Designing a nanobody against flagellar protein FlbD

A glutamate on a short helix marks this site on FlbD, a flagellar protein from an unclassified Candidatus Riflebacteria organism. Nearby lie a strand carrying a second glutamate and a longer helix lined with isoleucines and basic residues. Every judgment of binding here, like every structure, comes from computation rather than experiment.

Target sequence: MIKLARINGNPFYLNAELIEQIESSPDTVITLHTGKTVMVANSIQQVIHKIVCYKRRIHTHRIRRKKASGTVA

Starting nanobody: QVQLVESGGGLVQAGGSLRLSCGASGTGASIFRAGWYRQASGKQRELVASIDSYDRTNYADSVKGRFTISRDNAKNTVYLQMNSLKPEDTAVYYCKAVLISKYGIRAYWGQGTQVTVSS

Folding the sequences together gives this model.
Amino acid sequence: MIKLARINGNPFYLNAELIEQIESSPDTVITLHTGKTVMVANSIQQVIHKIVCYKRRIHTHRIRRKKASGTVA
Amino acid sequence: QVQLVESGGGLVQAGGSLRLSCGASGTGASIFRAGWYRQASGKQRELVASIDSYDRTNYADSVKGRFTISRDNAKNTVYLQMNSLKPEDTAVYYCKAVLISKYGIRAYWGQGTQVTVSS
Repeated sequence: MIKLARINGNPFYLNAELIEQIESSPDTVITLHTGKTVMVANSIQQVIHKIVCYKRRIHTHRIRRKKASGTVA
Repeated sequence: QVQLVESGGGLVQAGGSLRLSCGASGTGASIFRAGWYRQASGKQRELVASIDSYDRTNYADSVKGRFTISRDNAKNTVYLQMNSLKPEDTAVYYCKAVLISKYGIRAYWGQGTQVTVSS
């Protein structure tokens, strides 16, 4: 999940795996795989940076969580 | 202009194998996630296999255990290894890839490659 801001400033979280398109026209518009669109206050560069940073972090964290949390049995 | 190019389709006997490739050409972008879809004559396009940005894979039940999706990030290419092919696998196969660059994210579709499995 990455934290973004709607045009009105309200924060929300988005799963980057849902994203099919990001473009600037003139505001940043995110199109999801469902066809739904979300306009955000973040610049396109800010969104791209958040996705890249989150992907790097969650990949490492997910590996550790699978080993620790999935072994109750 | 970014274009996805599928290759590796053709005619094969039942029980045979094919490997499909989908390369992104003319790009400064990398594959974020991708999938293979197929469309048999007169039917709707269906998801066959997908690979996400963490290399997690999912398969349609009809191909699970026979098909394998993979990718080579250095070649900016996605593959579909199709083993134990059946006549029911006959379809046009399409690559879909979501590409990421410093300028954005965008999904692209390939033109399709015919796979025909004869009995």

Numbering runs sequentially along each chain, not by an antibody scheme. At the start, the helical glutamate, Glu17, meets the binder's Arg33 in CDR1 and Ser53 in CDR2, while CDR3 forms backbone hydrogen bonds with target Glu20 and Ile22. Each step modifies the incumbent, the best design so far.

1. S53D and R56P in CDR2, with S101T in CDR3, are predicted to destabilize the complex greatly and are discarded. Binder Ser53 had hydrogen-bonded to target Glu17, Arg56 lay near target Arg62, and Ser101 grazed target Ile48. The variant cannot be placed reliably. An aspartate facing Glu17 would plausibly be repelled, although proline could also distort the loop.

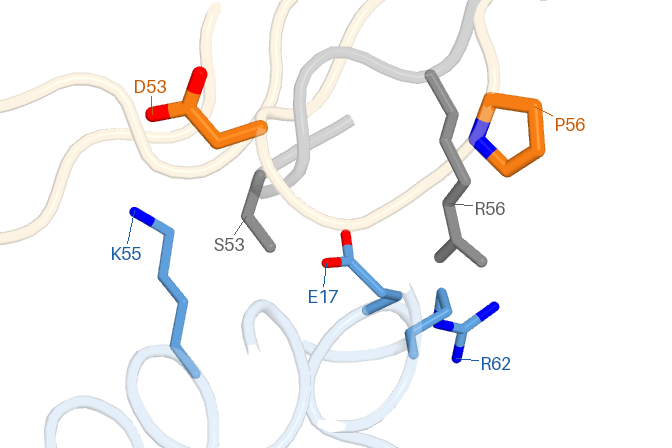
S53D and R56P overlaid on the earlier pose near target Glu17, Lys55 and Arg62, with old side chains gray, new ones orange and target residues blue. Each close-up shows one of several predicted models, with close polar atoms joined by dashes; some don't hold up in repeat predictions, and the text doesn't count them.

2. F32L in CDR1 and I105L in CDR3 are computed to be favorable, giving a new incumbent. Leu32 still touches target Ile51 but trades Ala16 for Lys55. Leu105 keeps the backbone bond to target Ile22 and trades Gln21 and Ile48 for Glu20. Binder Arg33 moves its salt bridge from Glu20 to Glu17 and gains a hydrogen bond to the Ala16 backbone. That rearrangement may explain the gain, but neither leucine can be credited alone.

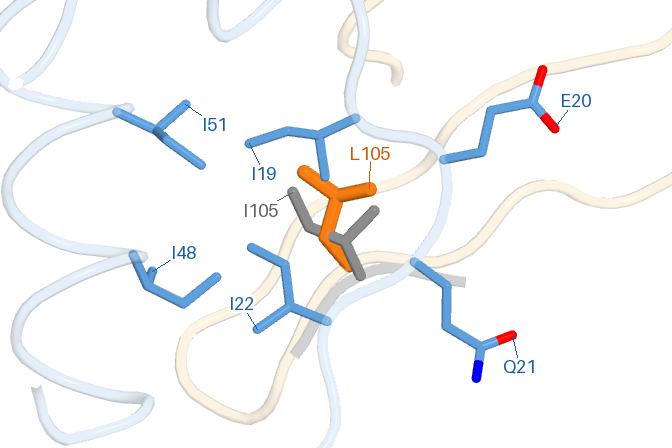
I105L beside target Ile19, Glu20, Gln21, Ile22, Ile48 and Ile51.

3. With S53A and Y54S in CDR2, the nanobody is expected to be a much weaker binder, so the incumbent stays. Ala53 has no hydroxyl and loses the hydrogen bonds to target Glu17. Ser54 still reaches target Ile58 and Arg62, but lacks the ring that rested against Glu17 and the target's own Tyr54. Either loss could matter.

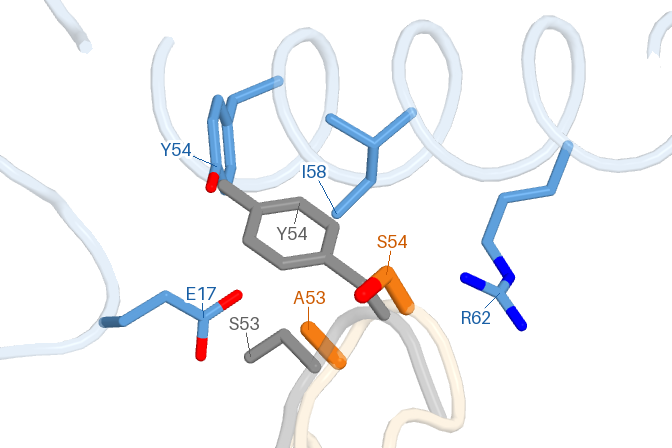
Y54S and S53A near target Glu17, Tyr54, Ile58 and Arg62.

4. D55P in CDR2, with G104Y and R106Y in CDR3, leaves predicted stability about the same and is not kept. Binder positions 55 and 104 make little contact before or after. Tyr106 lies against target Gln21, where arginine had made a hydrogen bond, perhaps a roughly even exchange.

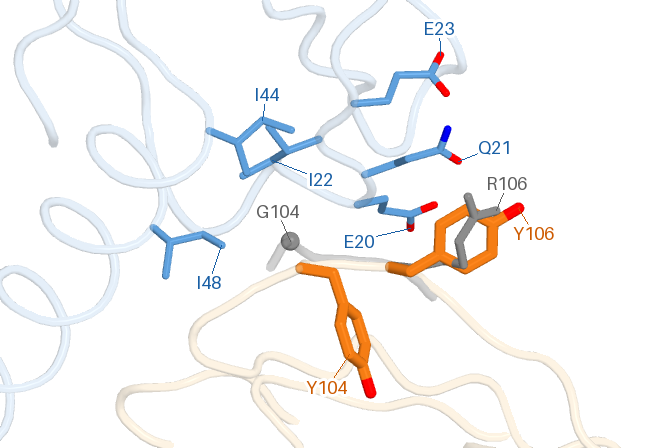
R106Y and G104Y near target Gln21, Ile22, Ile44 and Ile48.

5. The CDR3 pair I100N and R106Y is computed to be strongly unfavorable and is dropped. Binder Ile100 had nestled against target Ile48 and Ile51, and the variant finds no trustworthy binding position. Since R106Y was tolerated within the previous combination, suspicion falls on the polar asparagine facing a hydrophobic patch.

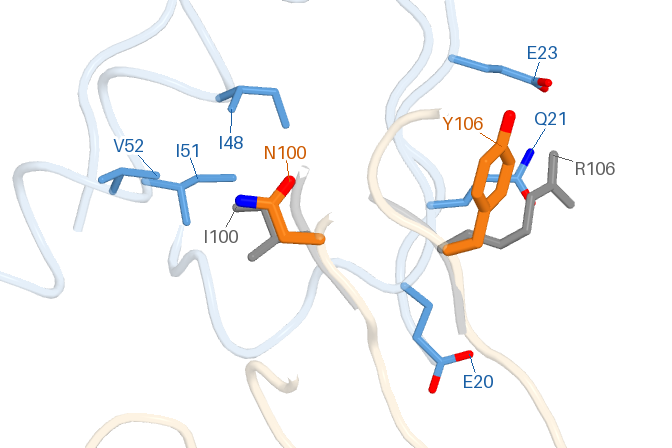
R106Y and I100N overlaid on the earlier pose near target Gln21, Ile48, Ile51 and Val52.

6. G104I, alone in CDR3, is predicted to stabilize the complex and joins the incumbent. Ile104 only brushes target Ile48, much as glycine did, but binder Tyr103 now meets target Gln45, and binder Tyr54 meets target Lys55. The benefit may be indirect: replacing flexible glycine could restrict the loop to a more suitable shape.

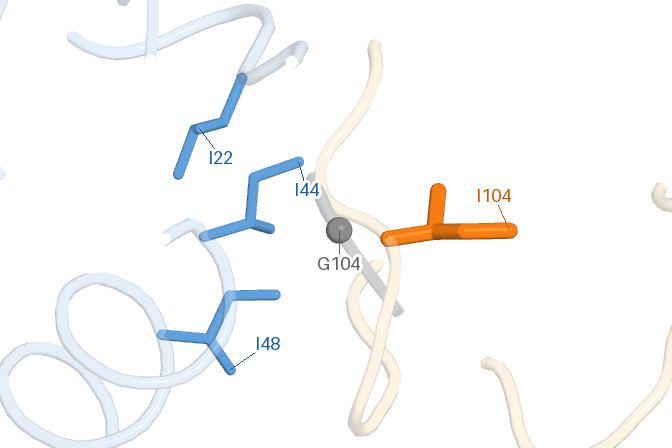
G104I near target Ile22, Ile44 and Ile48.

7. D55W in CDR2 and L105Y in CDR3 give what is expected to be a far weaker binder, and neither is kept. Binder Asp55 had formed a salt bridge with target Arg62 in this incumbent, whereas tryptophan makes no lasting contact. Tyr105 touches more of the target than leucine did, even hydrogen-bonding to the Ile19 backbone, yet binder Arg33 loses its bonds to the backbone of target Ala16 and Glu17. Local gains may come at a neighbor's expense.

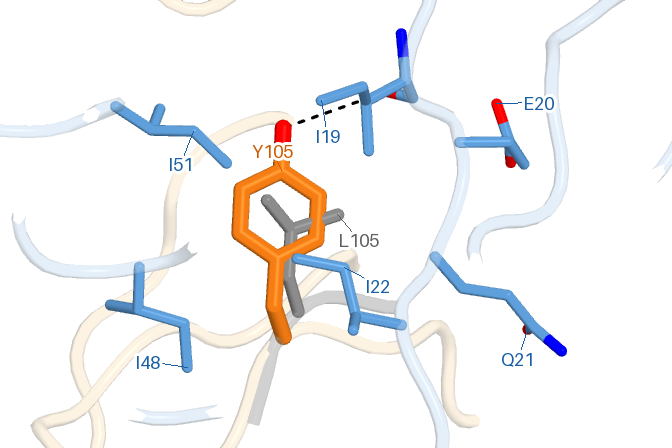
L105Y among target Ile19, Glu20, Gln21, Ile22, Ile48 and Ile51.

8. Y54S in CDR2 plus S101F in CDR3 is predicted to destabilize the complex severely, and the incumbent stands. Binder Tyr54 had spread across target Glu17, Tyr54, Lys55 and Ile58, a surface that serine scarcely reaches. Phe101 finds no consistent partner. Together with step 3, this suggests that position 54 needs its ring, although Y54S is never tested alone.

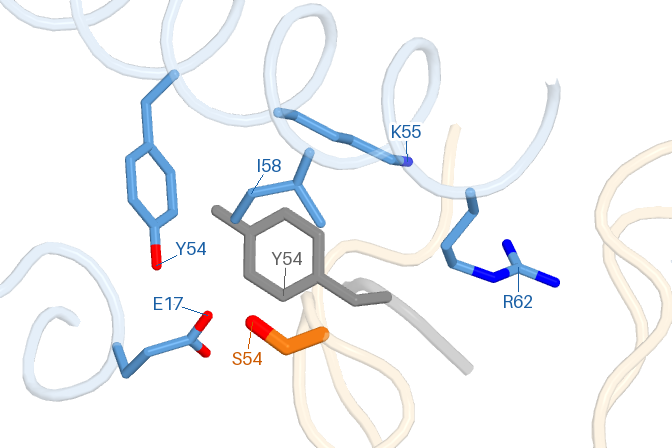
Y54S facing target Glu17, Tyr54, Lys55, Ile58 and Arg62.

9. Combining V98F and L105Y in CDR3 is computed to be unfavorable, so both are set aside. Phe98 contacts target Glu20 as valine did, and Tyr105 exchanges Glu20 for target Ile51. Binder Arg33 loses the same bonds as in step 7, hinting that the bulkier tyrosine shifts how the nanobody sits.

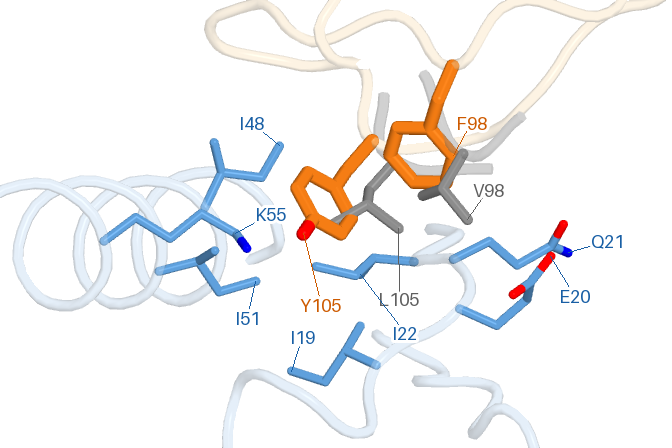
L105Y and V98F near target Ile19, Glu20, Ile22, Ile48 and Ile51.

10. L105W and R106F, also in CDR3, are expected to make a much weaker binder and are rejected. No dependable arrangement of the complex emerges. Tryptophan may be too large for leucine's place among target Ile19, Ile22 and Ile48, and phenylalanine cannot reproduce arginine's hydrogen bond to target Gln21.

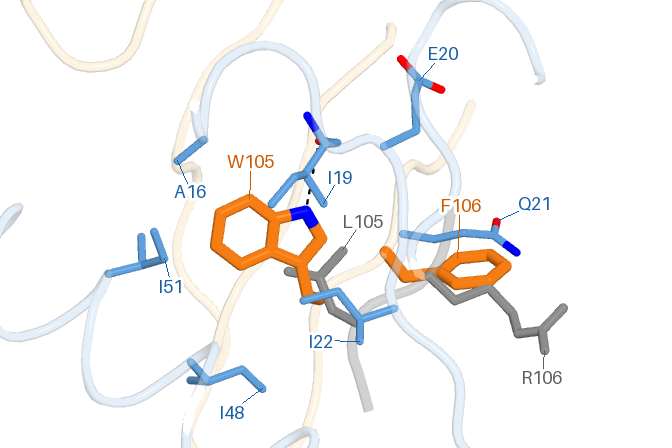
L105W and R106F overlaid on the earlier pose near target Ile19, Gln21, Ile22 and Ile48.

11. D55G in CDR2 and K102S in CDR3 are predicted to destabilize the complex, leaving the incumbent in place. Gly55 gives up the salt bridge to target Arg62, and binder Tyr54 slips off target Lys55. Position 102 only skims target Gln45 and Ile48 either way, so the CDR2 change is the likelier cause.

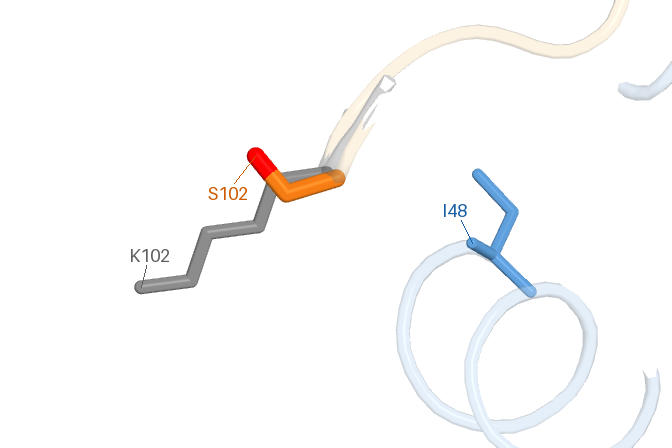
K102S near target Ile48.

12. For R33F in CDR1 with S53Y in CDR2, the computed effect is highly unfavorable, and neither advances. Binder Arg33 had bonded to the backbone of target Ala16, Glu17 and Ile19, and both original residues engaged the Glu17 side chain. The variant's placement is too uncertain to read, but bulky rings seem poor substitutes for this polar network.

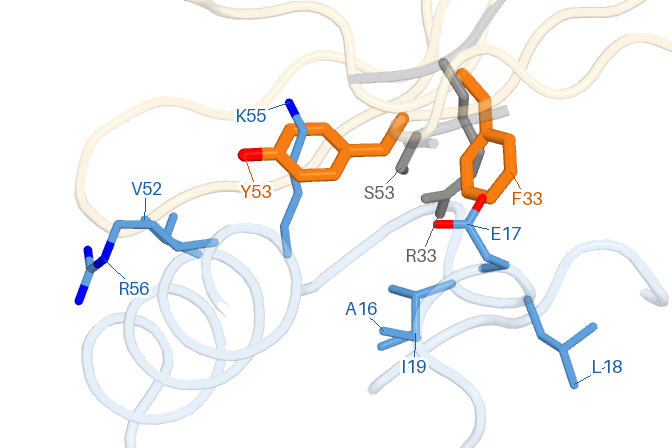
R33F and S53Y overlaid on the earlier pose near target Ala16, Glu17, Ile19 and Lys55.

13. S53Y by itself is predicted to destabilize the complex greatly and is discarded. Tyr53 still touches target Lys55 but loses the hydrogen bonds to Glu17, while binder Arg33 loses its Glu17 salt bridge and its bond to Ala16. Both side chains carry a hydroxyl, but tyrosine probably holds it too far out.

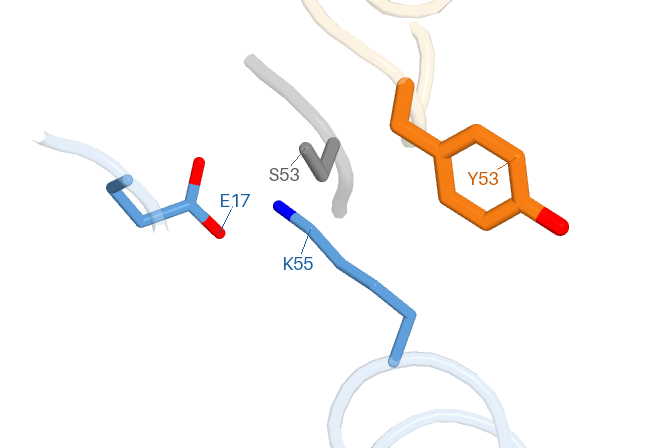
S53Y beside target Glu17 and Lys55.

14. With Y54F in CDR2 and I104F in CDR3, predicted binding is essentially unchanged, and the incumbent remains. Phe54 keeps target Glu17, Lys55 and Ile58, though it loses target Tyr54 and the backbone hydrogen bond to Arg62. Phe104 merely grazes target Ile48. At binder position 54, the ring appears to matter more than the hydroxyl.

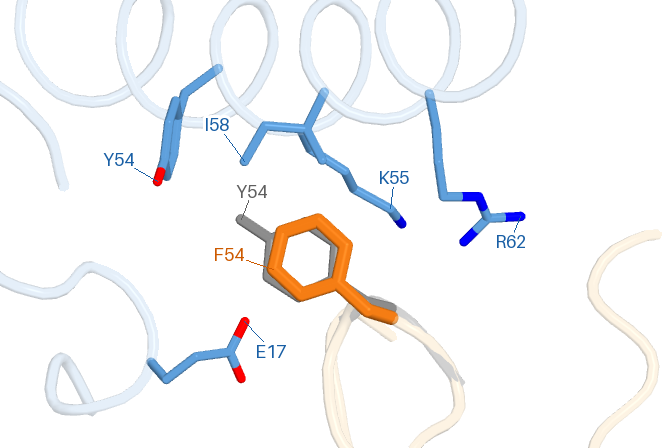
Y54F facing target Glu17, Tyr54, Lys55, Ile58 and Arg62.

15. A29V in CDR1, with S101G and Y103L in CDR3, is expected to give a stronger binder, which becomes the incumbent. Val29 makes no persistent contact, Gly101 stays at the fringe of target Ile48, and Leu103 rests on target Gln45 as tyrosine did. These contacts do not explain the gain.

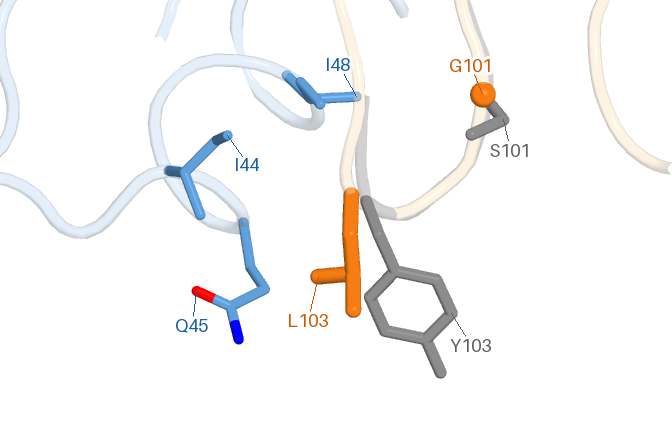
Y103L and S101G near target Ile44, Gln45 and Ile48.

16. A107D in CDR3 is computed to be very unfavorable and is not adopted. The backbone hydrogen bond with target Glu20 survives, but a carboxylate replaces the methyl group that lay against that glutamate. Repulsion between the negative charges is the likely cost.

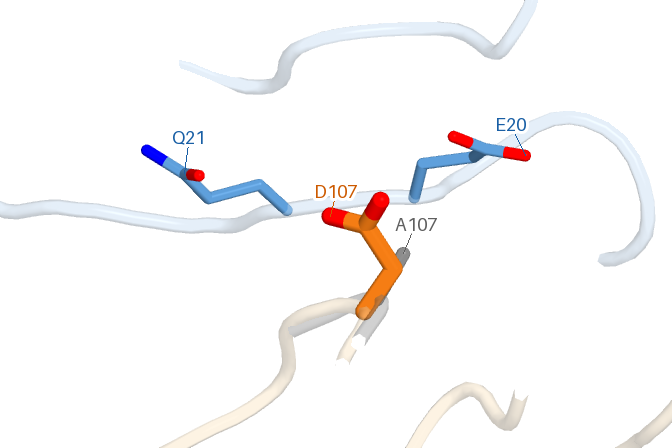
A107D beside target Glu20 and Gln21.

The best design overall comes from step 15 and carries A29V, F32L, S101G, Y103L, G104I and I105L. It is expected to be a far stronger binder than the starting nanobody, with moderate confidence in its modelled interface.

Final nanobody: QVQLVESGGGLVQAGGSLRLSCGASGTGVSILRAGWYRQASGKQRELVASIDSYDRTNYADSVKGRFTISRDNAKNTVYLQMNSLKPEDTAVYYCKAVLIGKLILRAYWGQGTQVTVSS

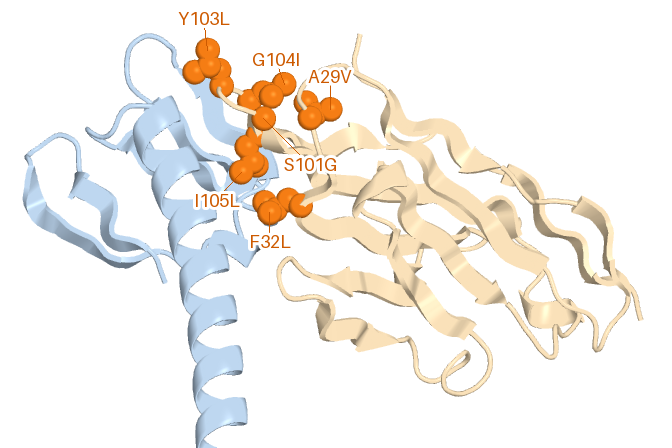
The final complex, with the target pale blue, the binder pale orange and side chains that differ from the start as orange spheres.

The predictions favor a binder that meets target Glu17 with Arg33 and a small, hydrogen-bonding Ser53, and lays an aromatic ring at position 54 against the longer helix. In CDR3, they favor backbone pairing through Leu105 and Ala107 with target Ile22 and Glu20, plus hydrophobic Ile100 against target Ile48. Isoleucine is preferred to glycine at binder position 104 despite little direct contact. Binder Lys96 forms a salt bridge with Glu20, though no step tests it, and Asp55 seems worth keeping. The predictions argue against acidic side chains facing either target glutamate, large rings at binder positions 53 and 105, and small polar replacements at 54 and 100.